# Redesigning a nanobody against a Bacillales glycolipid-binding domain-containing protein

The target is a glycolipid-binding domain-containing protein from Bacillales, possibly a single domain of it.

Target sequence: MKQIAVWENKKSTGSEFLEVKSSEDNSIAKSSIISIENDTPLKIEYKIELTNWFTKNVKIDLLNLGKSLYLESNQNHQWFDEHGNEITELSGAIDIDISCSPFTNSLPINRVDWRLNKPQSFLMVYIKVPELTLKKVEQVYTLIKEEKDYQMFDYRSSSFQSTIQVDKDGLVIEYPKLFKRKY

Starting nanobody: QVQLVESGGGLVQAGGSLRLSCAVSGRIFSDFPTGWFRQAPGKEREFVATISASGSRTLYADSVKGRFTISRDTAKNMVFLQMNSLKIEDTALYYCAVLGLVYELGGSFGLEVDYWGQGTQVTVSS

Folding the sequences together gives this model.
């Protein structure tokens, strides 16, 4: 199964072209992003390998800056860099959150069996682009509306709050003030 | 939602002791480091002590090293500051904090305070 999504970035100039290929329990997400951040042009590619919507690994390439990040996770929620060294400060985080893409919001959305108005809390690896810094953060998702063709989630992280609309496949349709689905 | 509530402040004579407590609500306590900061009148808020999420690593400001001890009780979601041999210059409003570690590739770390308590006053008299 193959899915394509295109997002417009509403906070800064930019667009994302995402392709997700799924077979049984495995998915591979590949994306290209062109944006302008703080007057700096960025050409970004990422690849995420997933099993049952758990992250196996992620690679992020900042092509015009010659910088990259690789992370790998195991079934015990331990995280490792490209040299196989454990980053123990990230231990217990389940999902990644890439700052420049709404795709990673789909990870907990598609992994969890949601009940209406029941909050679920997760530890995440927040990946800030273009700095490529990592921080373990807590995020809370609550399914607040379920319709035939879309769902609405309340999303909270620290002091930030937003209501995110996703399609039947858990891909973001509208992330107010940040991202809008164009395809 | 994280809430931090400090207690145990008060008036104490120089050379005396106090124990500050901080109750940290929410899941975040067991996964993040915590610490104490203080602010004397007319001064900037300054670092006092931190303790790792596991409790295995501590760090102290030079001005309090050997006199103050930070500890935590994970079962009760509490962090403590034992203050011994108090000096007049230790008079301040003491804040509990939850910290975030920012990891940079290449192995360096930054610290951010993600949540502050409201503070508890410690006054040391002669």
């Amino acid at each position: 199964m193959k899915q394509i999504a295109v997002w417009e970035n509403k906070k800064s100039t930019g667009s994302e072209f995402l392709e997700v290929k799924s077979s049984e329990d495995n998915s591979i997400a590949k994306s290209s992003i062109i944006s302008i951040e703080n007057d700096t042009p960025l050409k970004i590619e990422y690849k995420i390998e997933l099993t049952n919507w758990f992250t196996k690994n992620v690679k992020i390439d900042l092509l015009n800056l010659g910088k990259s990040l690789y992370l790998e996770s195991n079934q015990n929620h331990q995280w490792f860099d490209e040299h196989g060294n454990e980053i123990t400060e990230l231990s217990g985080a389940i999902d990644i959150d890439i700052s420049c893409s709404p795709f990673t919001n789909s990870l907990p959305i598609n992994r969890v069996d949601w009940r209406l108005n029941k909050p679920q809390s997760f530890l995440m690896v927040y990946i800030k682009v273009p700095e490529l810094t990592l921080k373990k953060v807590e995020q809370v998702y609550t399914l607040i509306k379920e319709e035939k063709d879309y769902q609405m989630f309340d999303y909270r992280s620290s002091s930030f709050q937003s209501t995110i609309q996703v399609d039947k496949d858990g891909l973001v349709i509208e992330y107010p003030k940040l991202f809008k689905r164009k395809y | 939602q994280v809430q931090l509530v400090e207690s145990g402040g008060g008036l104490v004579q120089a050379g005396g002791s106090l124990r500050l407590s901080c109750a940290v609500s929410g899941r975040i306590f067991s996964d993040f480091p915590t610490g104490w900061f203080r602010q004397a009148p007319g001064k900037e808020r300054e670092f006092v002590a931190t303790i790792s999420a596991s409790g295995s690593r501590t760090l102290y400001a030079d001005s309090v090293k050997g006199r103050f001890t930070i500890s935590r009780d994970t079962a009760k979601n509490m962090v403590f500051l034992q203050m011994n041999s108090l000096k007049i210059e230790d008079t301040a409003l003491y804040y509990c904090a939850v910290l975030g570690l920012v990891y940079e590739l290449g192995g360096s770390f930054g610290l951010e305070v993600d949540y502050w308590g409201q503070g508890t006053q410690v006054t040391v008299s002669s």

Every structure here is a computer prediction, and every outcome is calculated from the modelled interface rather than measured.

1. What happens with F32L/L105F, when the nanobody's F32 in CDR1 rests on target L123, K136 and V137, and its L105 in CDR3 rests on target L69? The design ranks far lower than the start, which remains the working design. No reliable binding arrangement is predicted. Leucine may cover too little surface at 32, or phenylalanine may be too bulky at 105, but the effects cannot be separated.

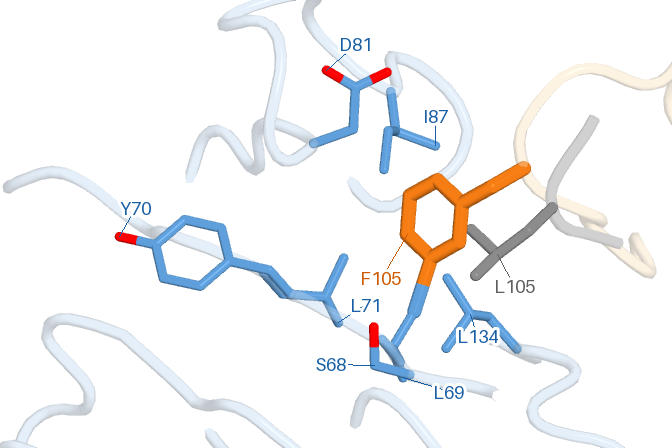
L105F is shown near target L69, I87 and L134, with the old side chain gray, the new one orange and target residues blue. Dashes in these pictures mark polar contacts in a single prediction; the text goes by what most predictions agree on, which may be fewer bonds.

2. How does R27V/L105T/E112W fare, given that R27 in CDR1 hydrogen-bonds to the backbone of target S121, L105 meets target L69, and E112 in CDR3 forms a salt bridge with target K135? It ranks far lower, and the nanobody cannot be placed with confidence. Tryptophan cannot keep the salt bridge and threonine is less hydrophobic than leucine, so either could contribute.

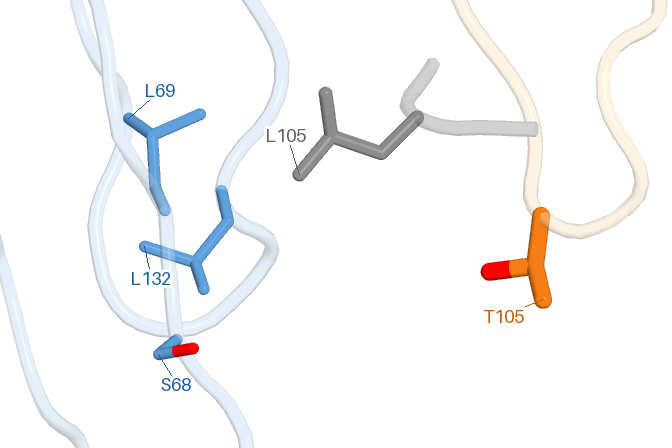
L105T is overlaid on the earlier pose, near target S68, L69 and L132.

3. Does S56D matter, when S56 in CDR2 has no consistent contact with the target? This single change ranks far lower and leaves the predicted complex uncertain. It adds a negative charge, but the contacts do not explain the result.

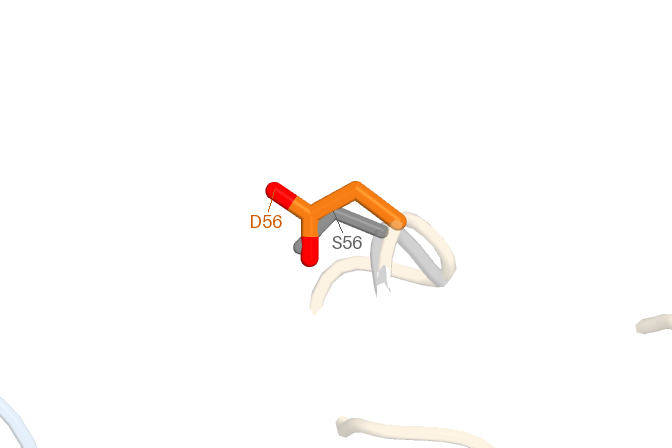
S56D is overlaid on the earlier pose, with no target residue near enough to draw.

4. What about D31T/Y103W/D114I? In CDR1, D31 lies against target L123. In CDR3, Y103 sits on target I87 and L134, with a backbone-to-backbone hydrogen bond to the latter, and D114 forms a salt bridge with target K135. The result ranks far lower, with no dependable model of the complex. The larger ring and the removal of the charge at 114 are both plausible causes.

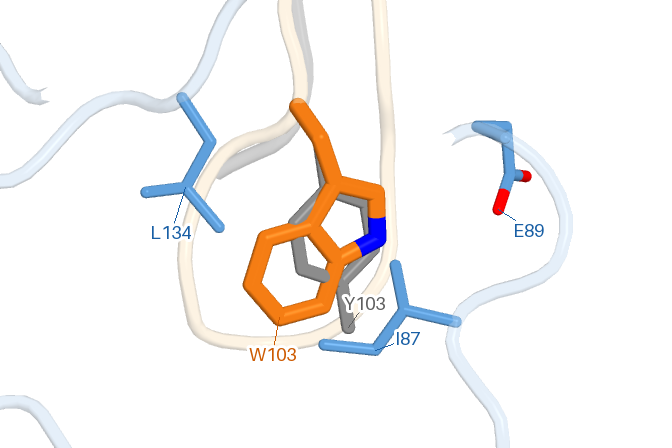
Y103W is shown beside target I87, E89 and L134.

5. Where does D31A/L101V land, with D31 touching target L123 and L101 in CDR3 touching target E89? It ranks higher and becomes the working design. Both new residues keep those contacts, and the backbone of A31 gains a hydrogen bond to target K136. Smaller side chains may let the loops settle closer, though neither change is tested alone.

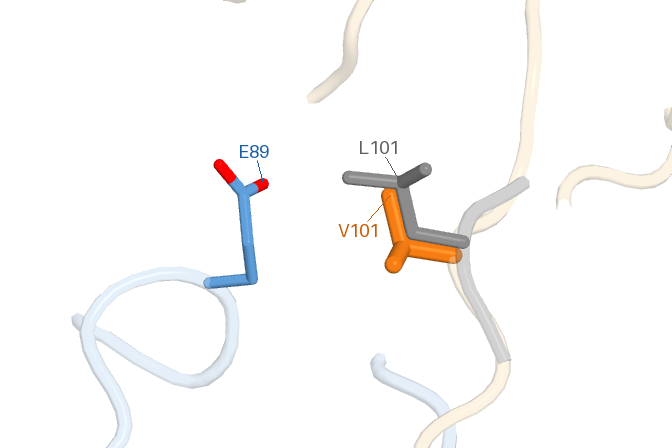
L101V is shown next to target E89.

6. What follows from A31Q/G100Q, where A31 contacts target L123 and K136, and G100 in CDR3 only grazes target K135? The design ranks lower. Q31 stays on target L123 but lacks the backbone hydrogen bond, Q100 merely brushes target K135, K136 and V137, and the nanobody's D114 loses its salt bridge. A side chain in place of glycine may shift CDR3, although Q31 could share the blame.

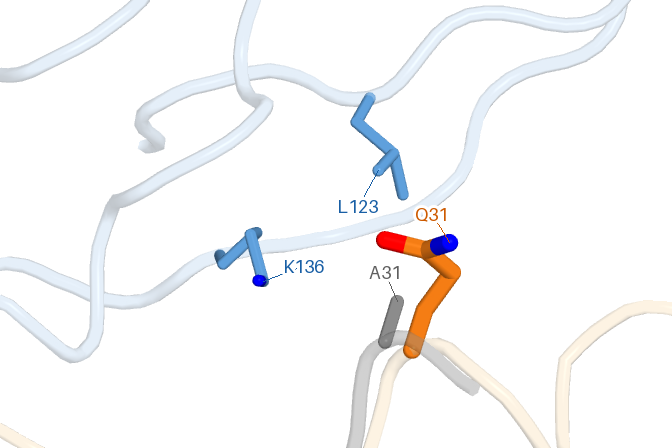
A31Q is shown with target L123 and K136.

7. How does CDR1 respond to I28Y/A31Y, when I28 just reaches target E138 and A31 contacts target L123 and K136? It ranks about the same, and the working design stays as it is. Y28 spreads over target S121, F122, L123 and E138 and hydrogen-bonds to that serine's backbone, while the nanobody's Q1 gains a hydrogen bond to the backbone of target S158. Y31 rests on target L123 and K136 without alanine's backbone bond, so gains and losses may cancel.

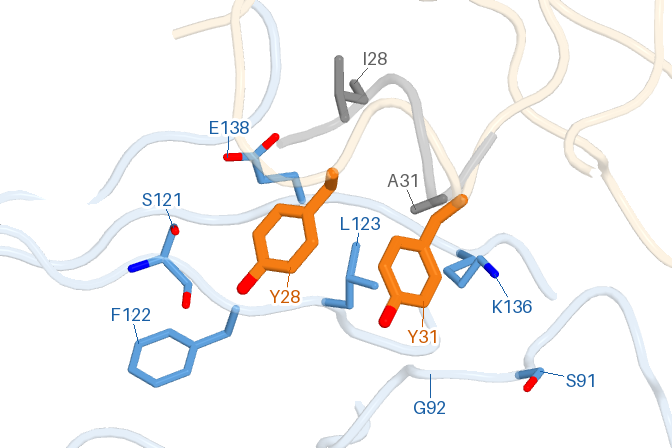
I28Y/A31Y is shown among target S121, F122, L123, K136 and E138.

8. What does Y103F do, removing only a hydroxyl from the ring that sits on target I87 and L134? The design ranks higher, and the change is carried forward. F103 keeps those contacts and the backbone bond, and adds target E89 and L90. Nearby, the nanobody's E104 reaches target T133 and its L105 reaches target I87 and L134, although its V101 eases off target E89. Without a polar hydroxyl to accommodate, the ring probably fits this largely hydrophobic patch more closely.

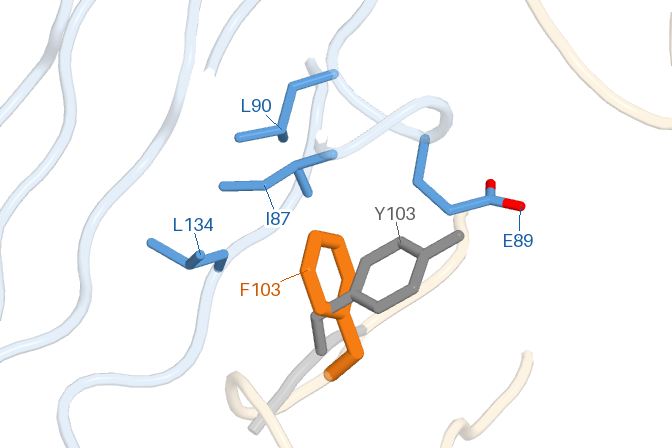
Y103F is shown against target I87, E89, L90 and L134.

9. What comes of E112Y/D114P/Y115F at the end of CDR3? Here E112 and D114 form salt bridges with target K135, D114 and Y115 hydrogen-bond to target S158, and Y115 also leans on that serine. This design ranks lower. Y112 lies against target K135, P114 and F115 hardly reach target S158, and the nanobody's F32 loses target V137. Simple packing seems a poor substitute for the charge pairing and hydrogen bonds, and proline may also distort the loop.

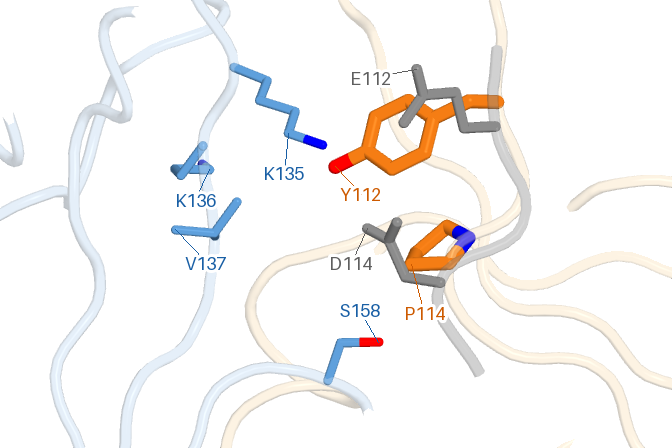
E112Y/D114P is shown near target K135, K136, V137 and S158.

10. And R27H/L105F, now that R27 only skims target S121 while L105 nestles against target L69, I87 and L134? It ranks far lower, and the prediction offers no trustworthy placement. L105F also appears in design 1, which suggests the ring fits poorly here, though it has a companion change each time.

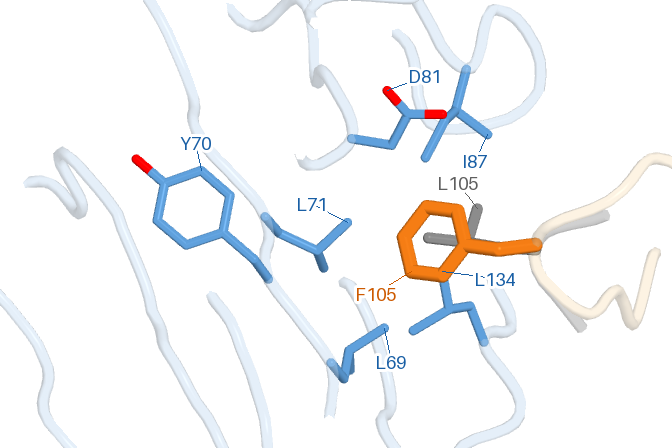
L105F is shown among target L69, D81, I87 and L134.

11. What is the effect of V101A/F103L, when V101 lightly touches target E89 and L134 to K136, and F103 covers target I87, E89, L90 and L134? The pair ranks far lower, with no convincing complex predicted. Leucine is hydrophobic but lacks the broad, flat face of phenylalanine and may underfill the patch. Shortening the nanobody's V101 could add to the loss.

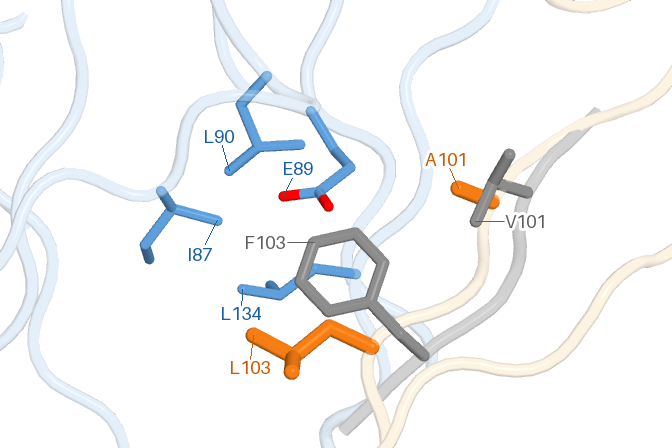
V101A/F103L is shown with target I87, E89, L90 and L134.

12. How does R57S/E104T/G106S compare, given that E104 rests on target T133, while R57 in CDR2 and G106 in CDR3 make no lasting target contact? It ranks higher, and all three changes join the working design. T104 still meets target T133, and neither serine steadily engages the target. The contacts offer no explanation for the gain.

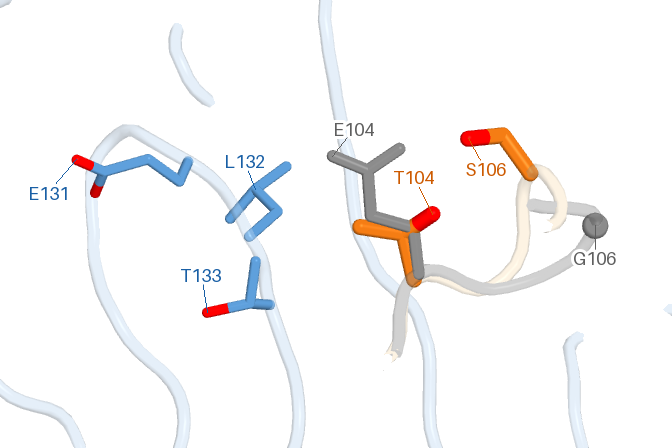
E104T/G106S is shown near target E131, L132 and T133.

13. What happens with V101R/Y115M, where V101 is in faint contact with target E89 and L134 to K136, and Y115 now hydrogen-bonds to target E138 and leans on target S158? The design ranks lower. R101 gains a salt bridge with target E89, but M115 keeps only the serine contact and the nanobody's F32 loses target K136. The new charge pair, which must compete with water, may not repay those losses.

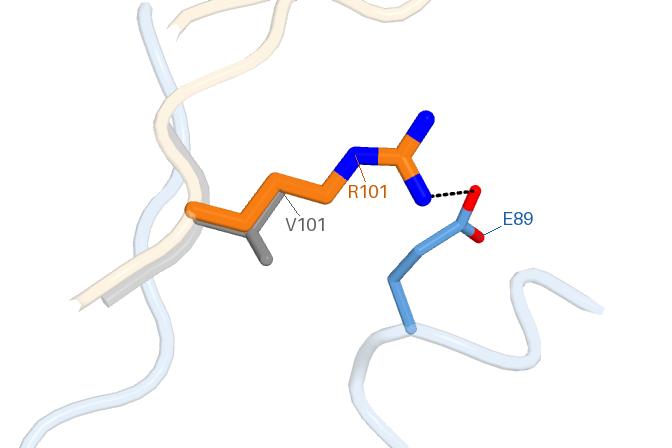
V101R is shown beside target E89.

14. Where does G100E/F103E fall, with G100 grazing target K135 and F103 seated on target I87, E89, L90 and L134? It ranks far lower, and the nanobody's position becomes uncertain. A carboxylate at 103 would face hydrophobic side chains and the target's acidic E89, a likely mismatch. Replacing the glycine may also strain the loop.

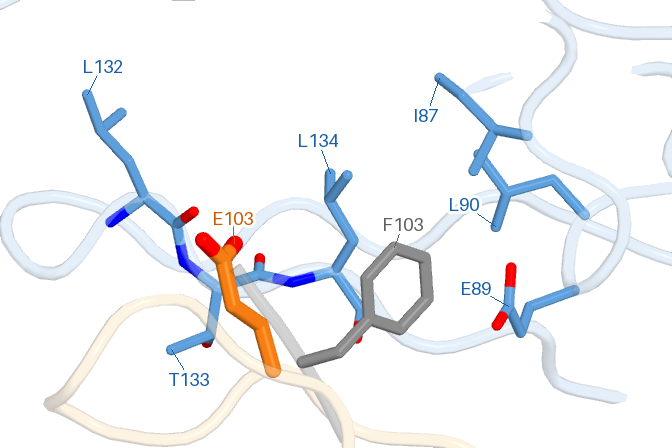
F103E is overlaid on the earlier pose, among target I87, E89, L90 and L134.

15. What does R27Y/G110H bring, when R27 scarcely reaches target S121 and G110 in CDR3 has no regular target partner? It ranks higher and becomes the working design. Y27 lies against target E138, and the nanobody's I28 gains a backbone hydrogen bond to the same residue. Its V101 regains target E89, while its D114 loses the backbone bond to target S158. Since H110 makes no steady contact, tyrosine helping to seat CDR1 is the simpler explanation, but an indirect role for histidine remains possible.

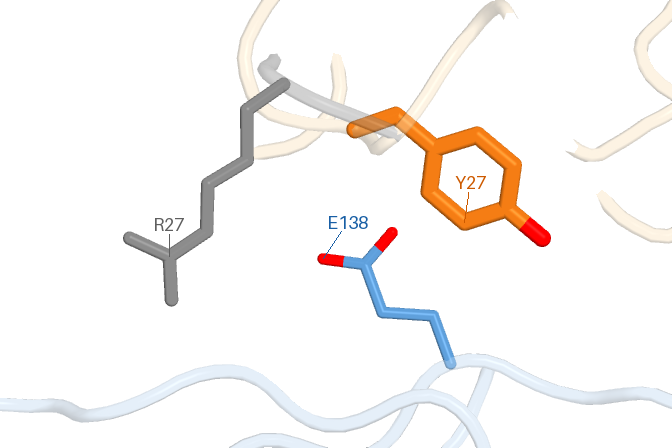
R27Y is shown near target E138, with the old nanobody overlaid on the new pose.

16. Does L105I make a difference, moving the branch point of a side chain that touches target L69, I87 and L134? The design ranks about level, so leucine stays. I105 keeps these contacts and adds target D81. The site appears to accept either shape of this medium-sized aliphatic side chain.

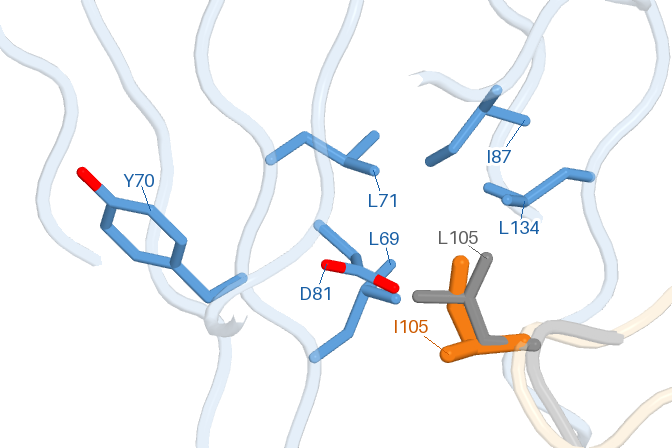
L105I is shown among target L69, D81, I87 and L134.

17. How does Y27K/F103W fare, with Y27 on target E138 and F103 on target I87, E89, L90 and L134? It ranks far lower. K27 finds no stable partner, the nanobody's I28 loses target L123 and its backbone bond to target E138, and its F32 also leaves that glutamate. W103 keeps the backbone bond but no longer presses against target L90 or L134, although the nanobody's L105 picks up target L132. A loosened CDR1 and an oversized ring may both contribute.

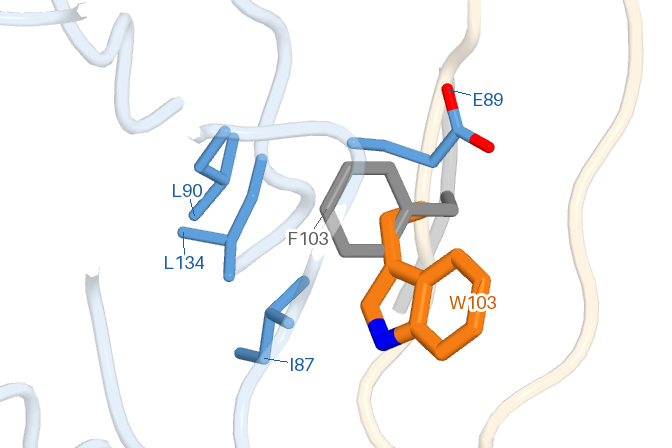
F103W is shown against target I87, E89, L90 and L134.

The best overall is design 15, which carries R27Y/D31A/R57S/L101V/Y103F/E104T/G106S/G110H. It ranks far higher than the start, and its interface is predicted with confidence.

Final nanobody: QVQLVESGGGLVQAGGSLRLSCAVSGYIFSAFPTGWFRQAPGKEREFVATISASGSSTLYADSVKGRFTISRDTAKNMVFLQMNSLKIEDTALYYCAVLGVVFTLSGSFHLEVDYWGQGTQVTVSS

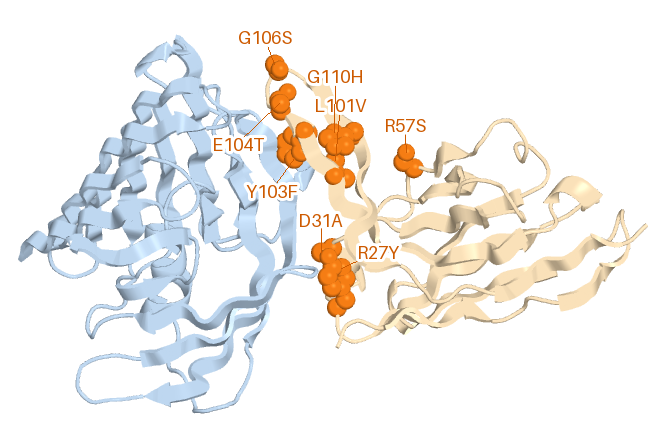
The whole final complex shows the target in pale blue, the nanobody in pale orange and the side chains that differ from the start as orange spheres.

The predictions favor a binder whose CDR3 covers the hydrophobic patch of target L69, I87, L90 and L134. Phenylalanine at binder position 103, with its backbone bonded to target L134, has the clearest support, since it outranks tyrosine as a lone change. Leucine or isoleucine suits position 105. Alongside them, binder V101 meets target E89, and binder V102 and T104 meet target T133.

Around that patch, the favored design keeps acidic side chains at binder 112 and 114 for target K135, and tyrosine at 115 to hydrogen-bond to target S158. In CDR1, aromatic Y27 and F32, together with I28 and A31, cover target L123 and K136 to E138, using backbone hydrogen bonds as well as packing.

The predictions disfavor designs with tryptophan, leucine or glutamate at binder 103, phenylalanine or threonine at 105, glutamine or glutamate in place of glycine at 100, or loss of the acids at 112 and 114 or the tyrosine at 115. These warnings all come from combined changes, so they are tentative. Aspartate at binder 56 is disfavored on its own, even though the serine it replaces makes no steady contact with the target.